# Nanobody variants against shikimate kinase

The target is shikimate kinase from Bombilactobacillus.

Target sequence: MMDIVLTGFMGSGKTTIGPLLAQELRLPFFDLDVQIVQLTGCSIVELFEDGENYFRQKEQEVLQKVIKQPGVLALGGGTPTRPSNRELLRHSGAQIILLEAQIQTIWQRLQQTQVQRPLVQTKDQLVALKKQRQKNYQQVANLCVQTDNYTPQQVVKQIAEQVLILRGSENYRN

Starting nanobody, numbered sequentially along the chain: QVQLVESGGGLVQVGGSLRLSCVVSGSDFSSYNVGWYRQAPGKRREMVADIRDSGLIAYAGSVKGRFTISRDNAKKTSYLQMNNVKPEDTGVYYCRLSGDRDYWGQGTQVTVSS

Here is the predicted structure of the unmutated complex.
């Protein structure tokens, strides 16, 4: 079963933090969007051409397979919007880490990378979408980390320390 | 000698607020990470909030949006502001100072009543 799941809005750092955390803990790393592309043969943008509901169905099918693997899994920004995915995550036994960043930080990152995002074309859409999703993230998170203005290494170190306390030796410390 | 003294605990009504303090003496406080932990009777001690020497903050999902951790390096003090408290927040709250060594306070009791 998956050891750690990273969740959070687009641009929160899941794909930067994920591989580094996996390396620190000596676990394999999985990116759910990469897994979807590999299993379907279609890009995320192409899958959205048949509608978000179609994409979310494929995402759920892939998540059900990937969550059974040991490692660190980075979710897509919209993965927790489906109730069935939230239930799957809650019952997985994985430590679910919410990476948070302020909206201004996310917008600046998205503008600089020129990455195509099917659901967001403007800053107002980004704000609305983030507000819509915030409760979904909070419903599944075991640990929430505010990442603005900190290095990936600082974030990884804090997460790794807290995960090791939660999983291993805390009952021997007084 | 490093000492950590928690204060501010007590009885609070559901939905109410408390502010806990952890005053540290005998250390270079600014180079340590500060954590707040809690333990209910018959349960394991659990992390509530953590603030790094850098200022990076993490919260347990169960308290996110209700609790706020902060630190004042000049006063060698960390605070835990507890808002909208729930019955499950009842327990002994401990301050932890971590770095080259770990130090724990004696704890302060928080009891949430309906």
């Amino acid at each position: 079963m998956m050891d750690i799941v990273l969740t959070g809005f687009m641009g929160s750092g899941k794909t930067t933090i994920g591989p580094l955390l996996a390396q620190e803990l000596r676990l394999p790393f999985f990116d759910l969007d990469v897994q979807i592309v590999q299993l379907t043969g279609c890009s995320i943008v192409e899958l959205f051409e048949d509608g978000e509901n179609y994409f979310r169905q494929k995402e759920q099918e892939v998540l059900q397979k990937v969550i059974k693997q040991p490692g660190v899994l980075a979710l897509g920004g919209g993965t927790p919007t489906r109730p069935s995915n939230r239930e799957l995550l809650r019952h997985s036994g994985a430590q679910i880490i919410l990476l948070e960043a302020q909206i201004q930080t996310i917008w600046q990152r998205l503008q600089q990378t020129q990455v195509q995002r099917p659901l967001v074309q403007t800053k107002d859409q980004l704000v609305a979408l983030k507000k819509q999703r915030q409760k979904n993230y909070q419903q599944v998170a075991n640990l929430c980390v505010q990442t603005d203005n900190y290095t990936p290494q600082q974030v990884v170190k804090q997460i790794a320390e807290q995960v090791l306390i939660l999983r291993g030796s805390e009952n021997y410390r007084n | 000698q490093v000492q950590l003294v928690e204060s501010g605990g007590g009885l609070v009504q559901v939905g109410g607020s408390l502010r806990l303090s952890c005053v540290v003496s005998g250390s270079d406080f600014s180079s340590y990470n500060v954590g707040w932990y809690r333990q209910a009777p018959g349960k394991r001690r659990e992390m509530v909030a953590d603030i790094r020497d850098s200022g990076l903050i993490a919260y347990a999902g169960s308290v996110k949006g209700r609790f706020t951790i902060s630190r004042d390096n000049a006063k060698k003090t960390s605070y835990l502001q507890m808002n909208n408290v729930k019955p499950e927040d009842t327990g002994v709250y401990y301050c932890r100072l971590s770095g080259d060594r770990d130090y724990w306070g004696q704890g302060t009791q928080v009891t949430v009543s309906s």

Every structure here is a computed model, and every binding outcome is a prediction rather than a measurement.

## 1. R52S

The starting nanobody is the first template, the design a variant has to beat. If I introduce R52S, does predicted binding go down?

Prediction: Yes, it drops sharply. In the template, the binder's CDR2 residue Arg52 lies against target Gln158 and forms a salt bridge with target Glu161. With serine, the model finds no reliable binding position. A short, neutral side chain probably cannot replace arginine's reach and charge.

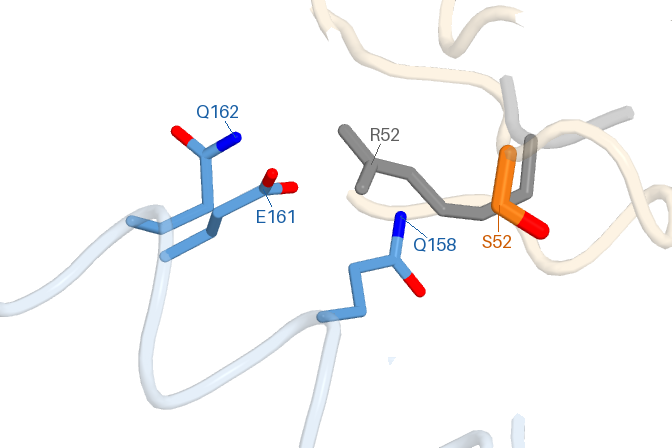
R52S beside target Gln158, Glu161 and Gln162, with the old side chain in gray, the new one in orange and target residues in blue. Dashes in these pictures mark polar contacts in a single prediction; only those that persist from model to model count as bonds in the text.

## 2. L56I

Does the L56I variant have less predicted affinity than the template?

Prediction: Yes, much less. Leu56, in CDR2, nestles among target Tyr150, Gln154, Val155 and Gln158. Isoleucine loses the Val155 contact and a backbone hydrogen bond to Tyr150. Binder Met47 also leaves target Gln162, although binder Arg52 gains a hydrogen bond to Gln158. The two side chains are equal in size, so branching nearer the backbone is the likely problem.

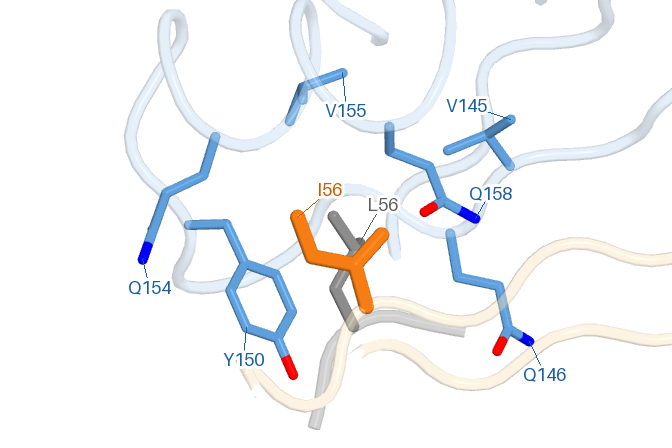
L56I among target Tyr150, Gln154, Val155 and Gln158.

## 3. Y59I

Would ordering Y59I be expected to give me a better binder than I have now?

Prediction: Yes, a better binder, and Y59I joins the template. This CDR2 position forms a backbone-to-backbone hydrogen bond with Cys144, on a target strand. Such a bond uses no side-chain atoms, and isoleucine keeps it. The contacts do not explain the gain.

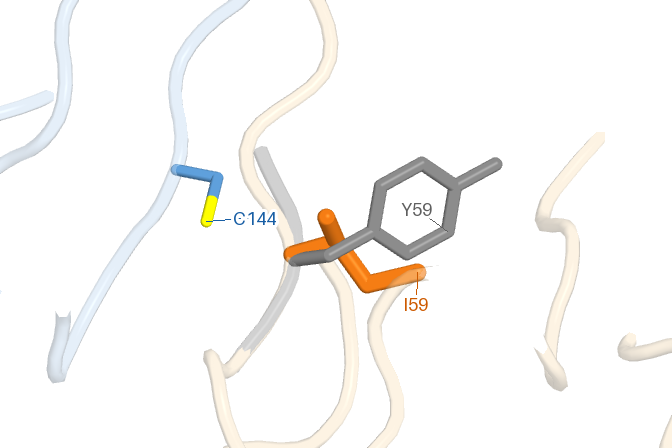
Y59I next to target Cys144.

## 4. D102G

If the D102G variant were made, would it be expected to lose grip on the target?

Prediction: No, its grip would tighten. Asp102, in CDR3, has no lasting contact with the target, while glycine just grazes target Arg173. In the binder's framework, Tyr37 gains a hydrogen bond to target Gln162. Removing the acidic side chain, or making the loop more flexible, may help the binder settle. The template becomes Y59I/D102G.

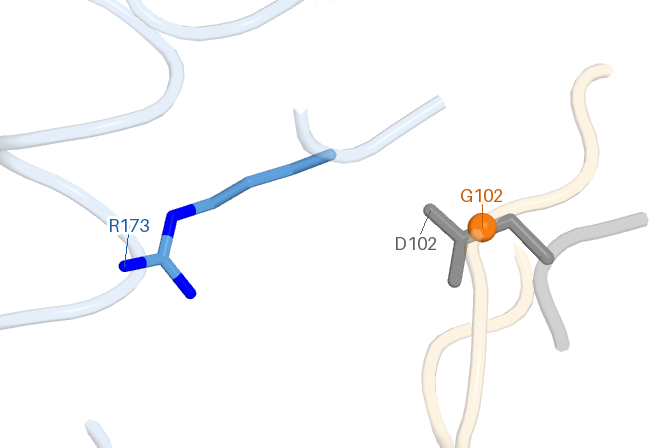
D102G with target Arg173.

## 5. L56W

What is the computed verdict on L56W: tighter, looser or the same binding?

Prediction: Far looser. The template's Leu56 fits against target Tyr150, Gln154, Val155 and Gln158, with backbone hydrogen bonds to Tyr150 and Gln158. The tryptophan variant cannot be placed on the target with any certainty. Its bulky rings are probably too large for the space leucine fills.

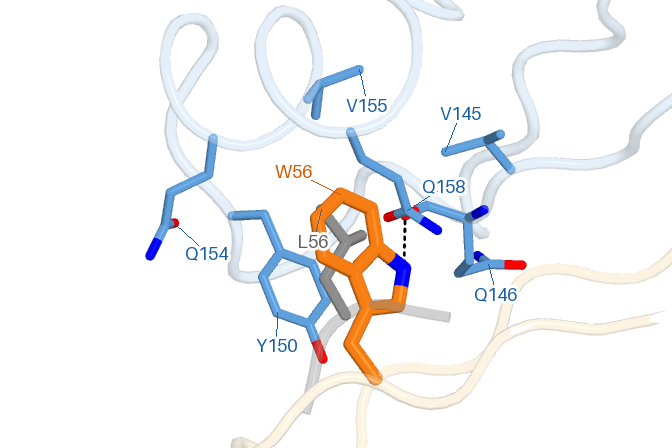
L56W with target Tyr150, Gln154, Val155 and Gln158.

## 6. G102E

Would swapping the template for the G102E variant improve predicted binding?

Prediction: No, it is a setback. The binder's Gly102 brushes target Arg173, whereas glutamate finds no consistent partner, despite that positive charge nearby. Aspartate and glutamate both fare worse than glycine, which suggests that this position prefers flexibility, small size or no negative charge.

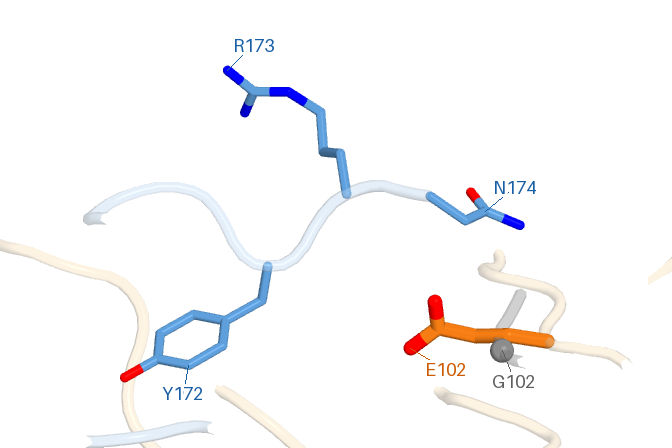
G102E with target Tyr172, Arg173 and Asn174.

## 7. L56Q

If I introduce L56Q, does modelled binding go down?

Prediction: Yes, it falls steeply. Glutamine keeps most of binder Leu56's contacts, losing the one with target Gln154, and adds hydrogen bonds to target Gln158 and the backbone of target Gln146. These bonds probably fail to repay the cost of taking a polar amide out of water and putting it where a hydrophobic side chain fits.

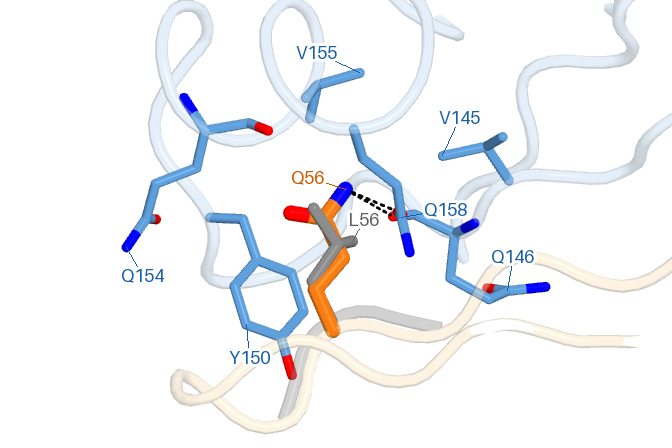
L56Q among target Gln146, Tyr150, Gln154, Val155 and Gln158.

## 8. S98I

Does the S98I variant have less computed affinity than the template?

Prediction: No, it has more. Ser98, in CDR3, only skims target Glu161, while isoleucine rests on Ile165 of the target helix. Binder Met47 gains contact with target Leu166, and binder Asp50 settles against target Gln158 and is no longer close to the like-charged Glu161. Better hydrophobic contact and less repulsion plausibly both contribute. The template becomes Y59I/S98I/D102G.

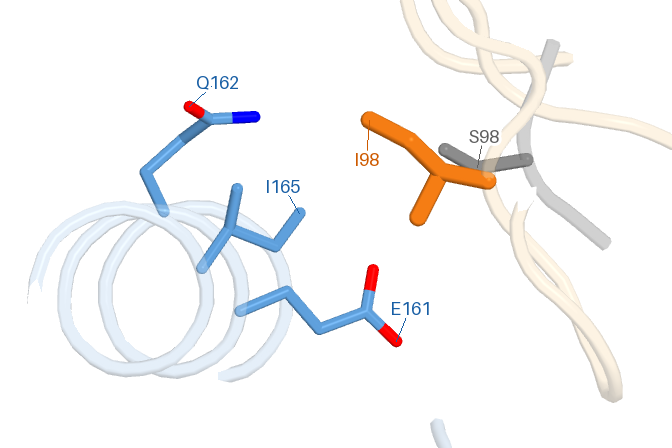
S98I beside target Glu161, Gln162 and Ile165.

## 9. R52W

Is R52W predicted to give me a better binder than I have now?

Prediction: No, a much worse one. The binder's Arg52 contacts target Gln158 and pairs with target Glu161, but tryptophan yields no dependable model of the complex. Bulk apparently cannot stand in for a flexible chain with a positive tip.

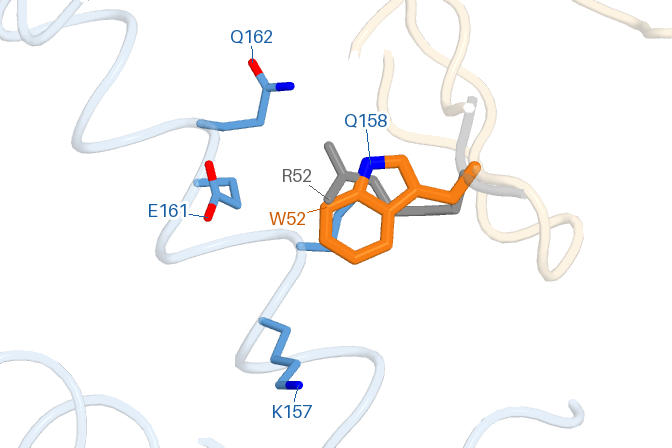
R52W with target Lys157, Gln158, Glu161 and Gln162.

## 10. L56M

If the L56M variant were made, would it be predicted to lose grip?

Prediction: Yes, its grip would loosen. Like leucine, methionine touches target Tyr150, Gln154, Val155 and Gln158. However, its backbone hydrogen bond to Gln158 is gone, as is the one from binder Gly55 to Tyr150. The penalty is smaller than for isoleucine, tryptophan or glutamine, perhaps because a flexible hydrophobic chain comes closest to leucine's fit.

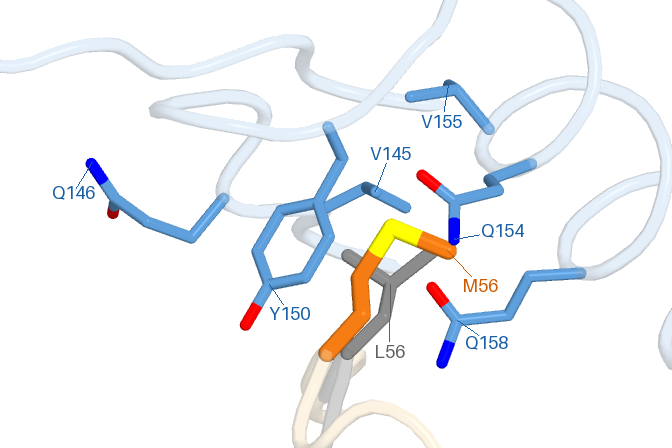
L56M among target Tyr150, Gln154, Val155 and Gln158.

## 11. I57H

Is modelled binding with I57H tighter, looser or the same?

Prediction: Much looser. Either side chain at this CDR2 position makes only glancing contact with target Cys144, Val145, Gln146 and Gln158. The changes lie elsewhere: binder Tyr37 loses its hydrogen bond to target Gln162 and its contact with target Leu166, and binder Met47 leaves Gln162. Binder Arg96 newly meets target Tyr172. Histidine may shift how the whole binder sits.

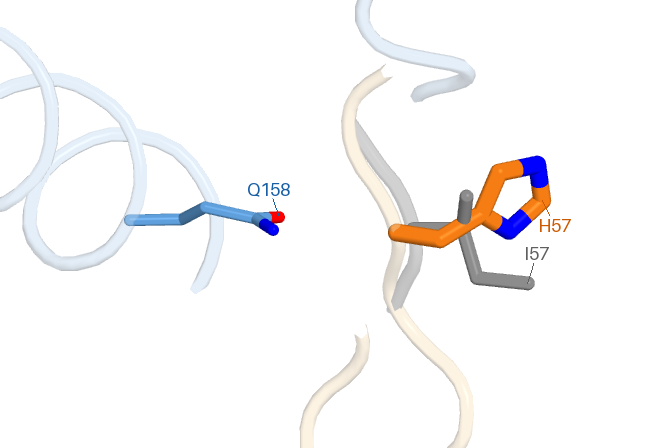
I57H with target Gln158.

## 12. D50T

Would replacing the template with the D50T variant improve our hit, as modelled?

Prediction: No, it is a major setback. Asp50, in CDR2, hydrogen bonds to target Gln158 and Gln162. Threonine keeps a bond to Gln158 but loses the backbone bond there and the bond to Gln162. Binder Tyr37 and Met47 also lose their hold on Gln162, and Tyr37 leaves target Leu166. New hydrogen bonds, from binder Asn33 to target Glu161 and binder Arg52 to Gln158, do not compensate. The carboxylate seems better suited to bridging these glutamines.

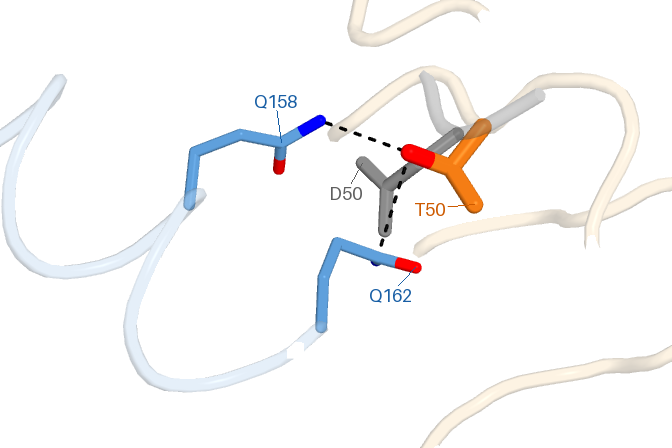
D50T beside target Gln158 and Gln162.

## 13. D100Y

If I introduce D100Y, is binding expected to go down?

Prediction: Yes, by a wide margin. Neither aspartate nor tyrosine at this CDR3 position stays in touch with the target, but binder Arg96 loses its contact with target Ile165. An altered loop shape is possible, though the contacts say little about why the loss is so large.

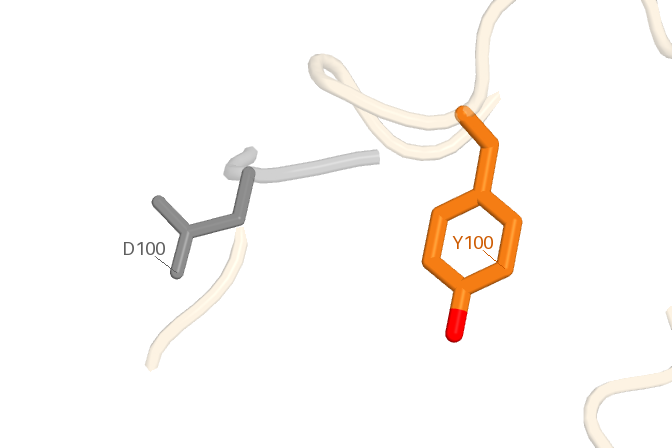
D100Y, with the old binder laid onto the new pose and no target residue near enough to draw.

## 14. S54L

Does the S54L variant retain less predicted affinity than the template?

Prediction: Yes, far less. Ser54, in CDR2, only lightly touches target Tyr150 and Gln154, and leucine does the same. The larger hydrophobic side chain gains no packing, and the contacts leave the drop unexplained.

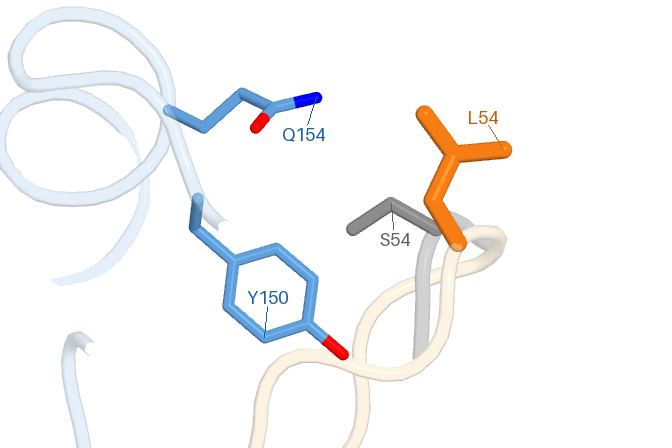
S54L near target Tyr150 and Gln154.

## 15. R52H

Should I expect a better binder if I order R52H?

Prediction: No, a far worse binder. Histidine lies against target Lys157 and Gln158 and hydrogen bonds to target Glu161, as binder Asn33 now does too. But arginine's salt bridge is gone, along with the packing of binder Tyr37 on target Leu166 and binder Asp50 on Gln158. Histidine is mostly uncharged at neutral pH, and hydrogen bonds appear to be a poor substitute for the charge pair.

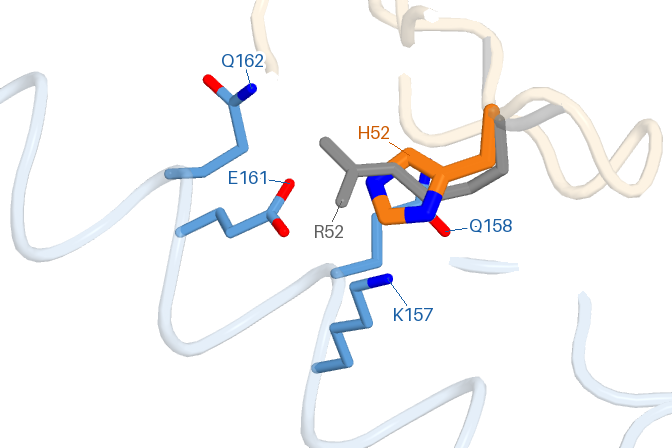
R52H beside target Lys157, Gln158, Glu161 and Gln162.

## 16. R52Y

Would the R52Y variant be expected to lose grip on the target?

Prediction: Yes, its grip would loosen greatly. Where binder Arg52 engages target Gln158 and Glu161, tyrosine gives no trustworthy arrangement from which to read contacts. Its hydroxyl can form hydrogen bonds, but the missing positive charge is again the likely cause.

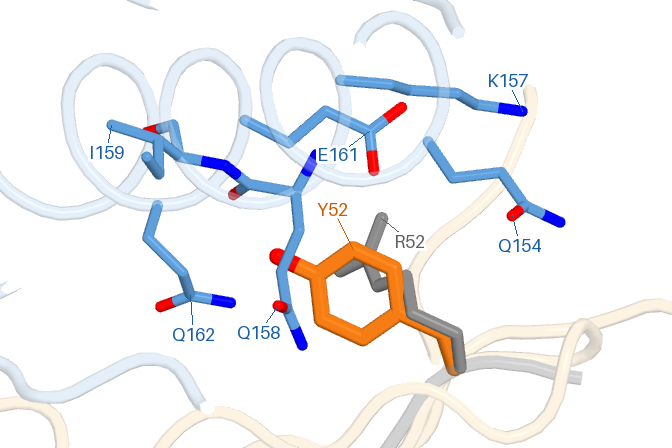
R52Y laid onto the earlier design's pose, with target residues including Lys157, Gln158 and Glu161.

## 17. R52N

What is the predicted verdict on R52N: tighter, looser or the same binding?

Prediction: Far looser. Asparagine still touches target Gln158 but forms no salt bridge with target Glu161, and binder Tyr37 loses target Gln162, Ile165 and Leu166. Binder Asn33 gains a hydrogen bond to Glu161, and binder Asp53 a salt bridge to target Lys157. A charge pair elsewhere apparently does not replace the one Arg52 makes.

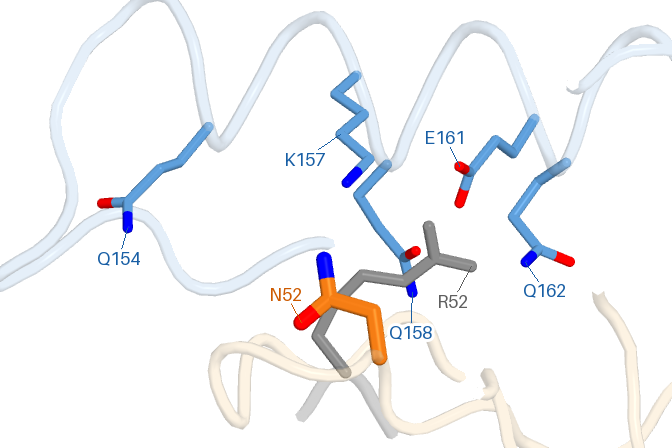
R52N with target Lys157, Gln158, Glu161 and Gln162.

## What this target wants from a binder

The best design is Y59I/S98I/D102G. It is predicted to bind far better than the starting nanobody, and its interface is modelled with confidence.

Final sequence: QVQLVESGGGLVQVGGSLRLSCVVSGSDFSSYNVGWYRQAPGKRREMVADIRDSGLIAIAGSVKGRFTISRDNAKKTSYLQMNNVKPEDTGVYYCRLIGDRGYWGQGTQVTVSS

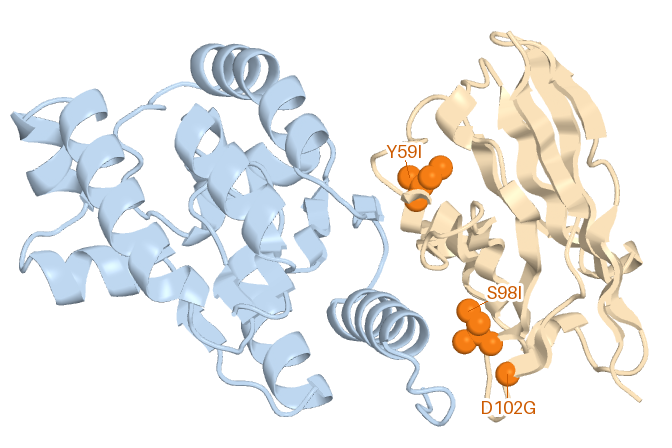
The whole final complex, with the target in pale blue, the binder in pale orange and the side chains changed by Y59I/S98I/D102G as orange spheres.

The predictions favor a CDR2 closely matched to the target helix and its neighboring loop. Binder position 52 wants arginine's long, positive side chain for target Glu161. Position 50 wants aspartate to bond with target Gln158 and Gln162. Position 56 wants leucine's hydrophobic shape among target Tyr150, Gln154, Val155 and Gln158.

Around this core, binder Gly55, Ile59 and Gly61 make backbone hydrogen bonds to target Tyr150, Cys144 and Asn142, respectively, and binder Lys64 pairs with target Glu100. Isoleucine is favored over tyrosine at 59, for no clear reason.

The predictions also favor covering target Ile165 and Leu166. Binder Tyr37, Met47, Arg96 and Trp104 take part, although no variant tests them directly, and a hydrophobic isoleucine at 98 adds to the cover. Nearby, binder position 102 does better with glycine than with an acidic residue.

The changes to avoid are uncharged residues at 52, bulkier, polar or differently shaped side chains at 56, and threonine at 50, even when they bring new hydrogen bonds. Little contact does not make a position safe to mutate, either: S54L, I57H and D100Y all carry large predicted penalties.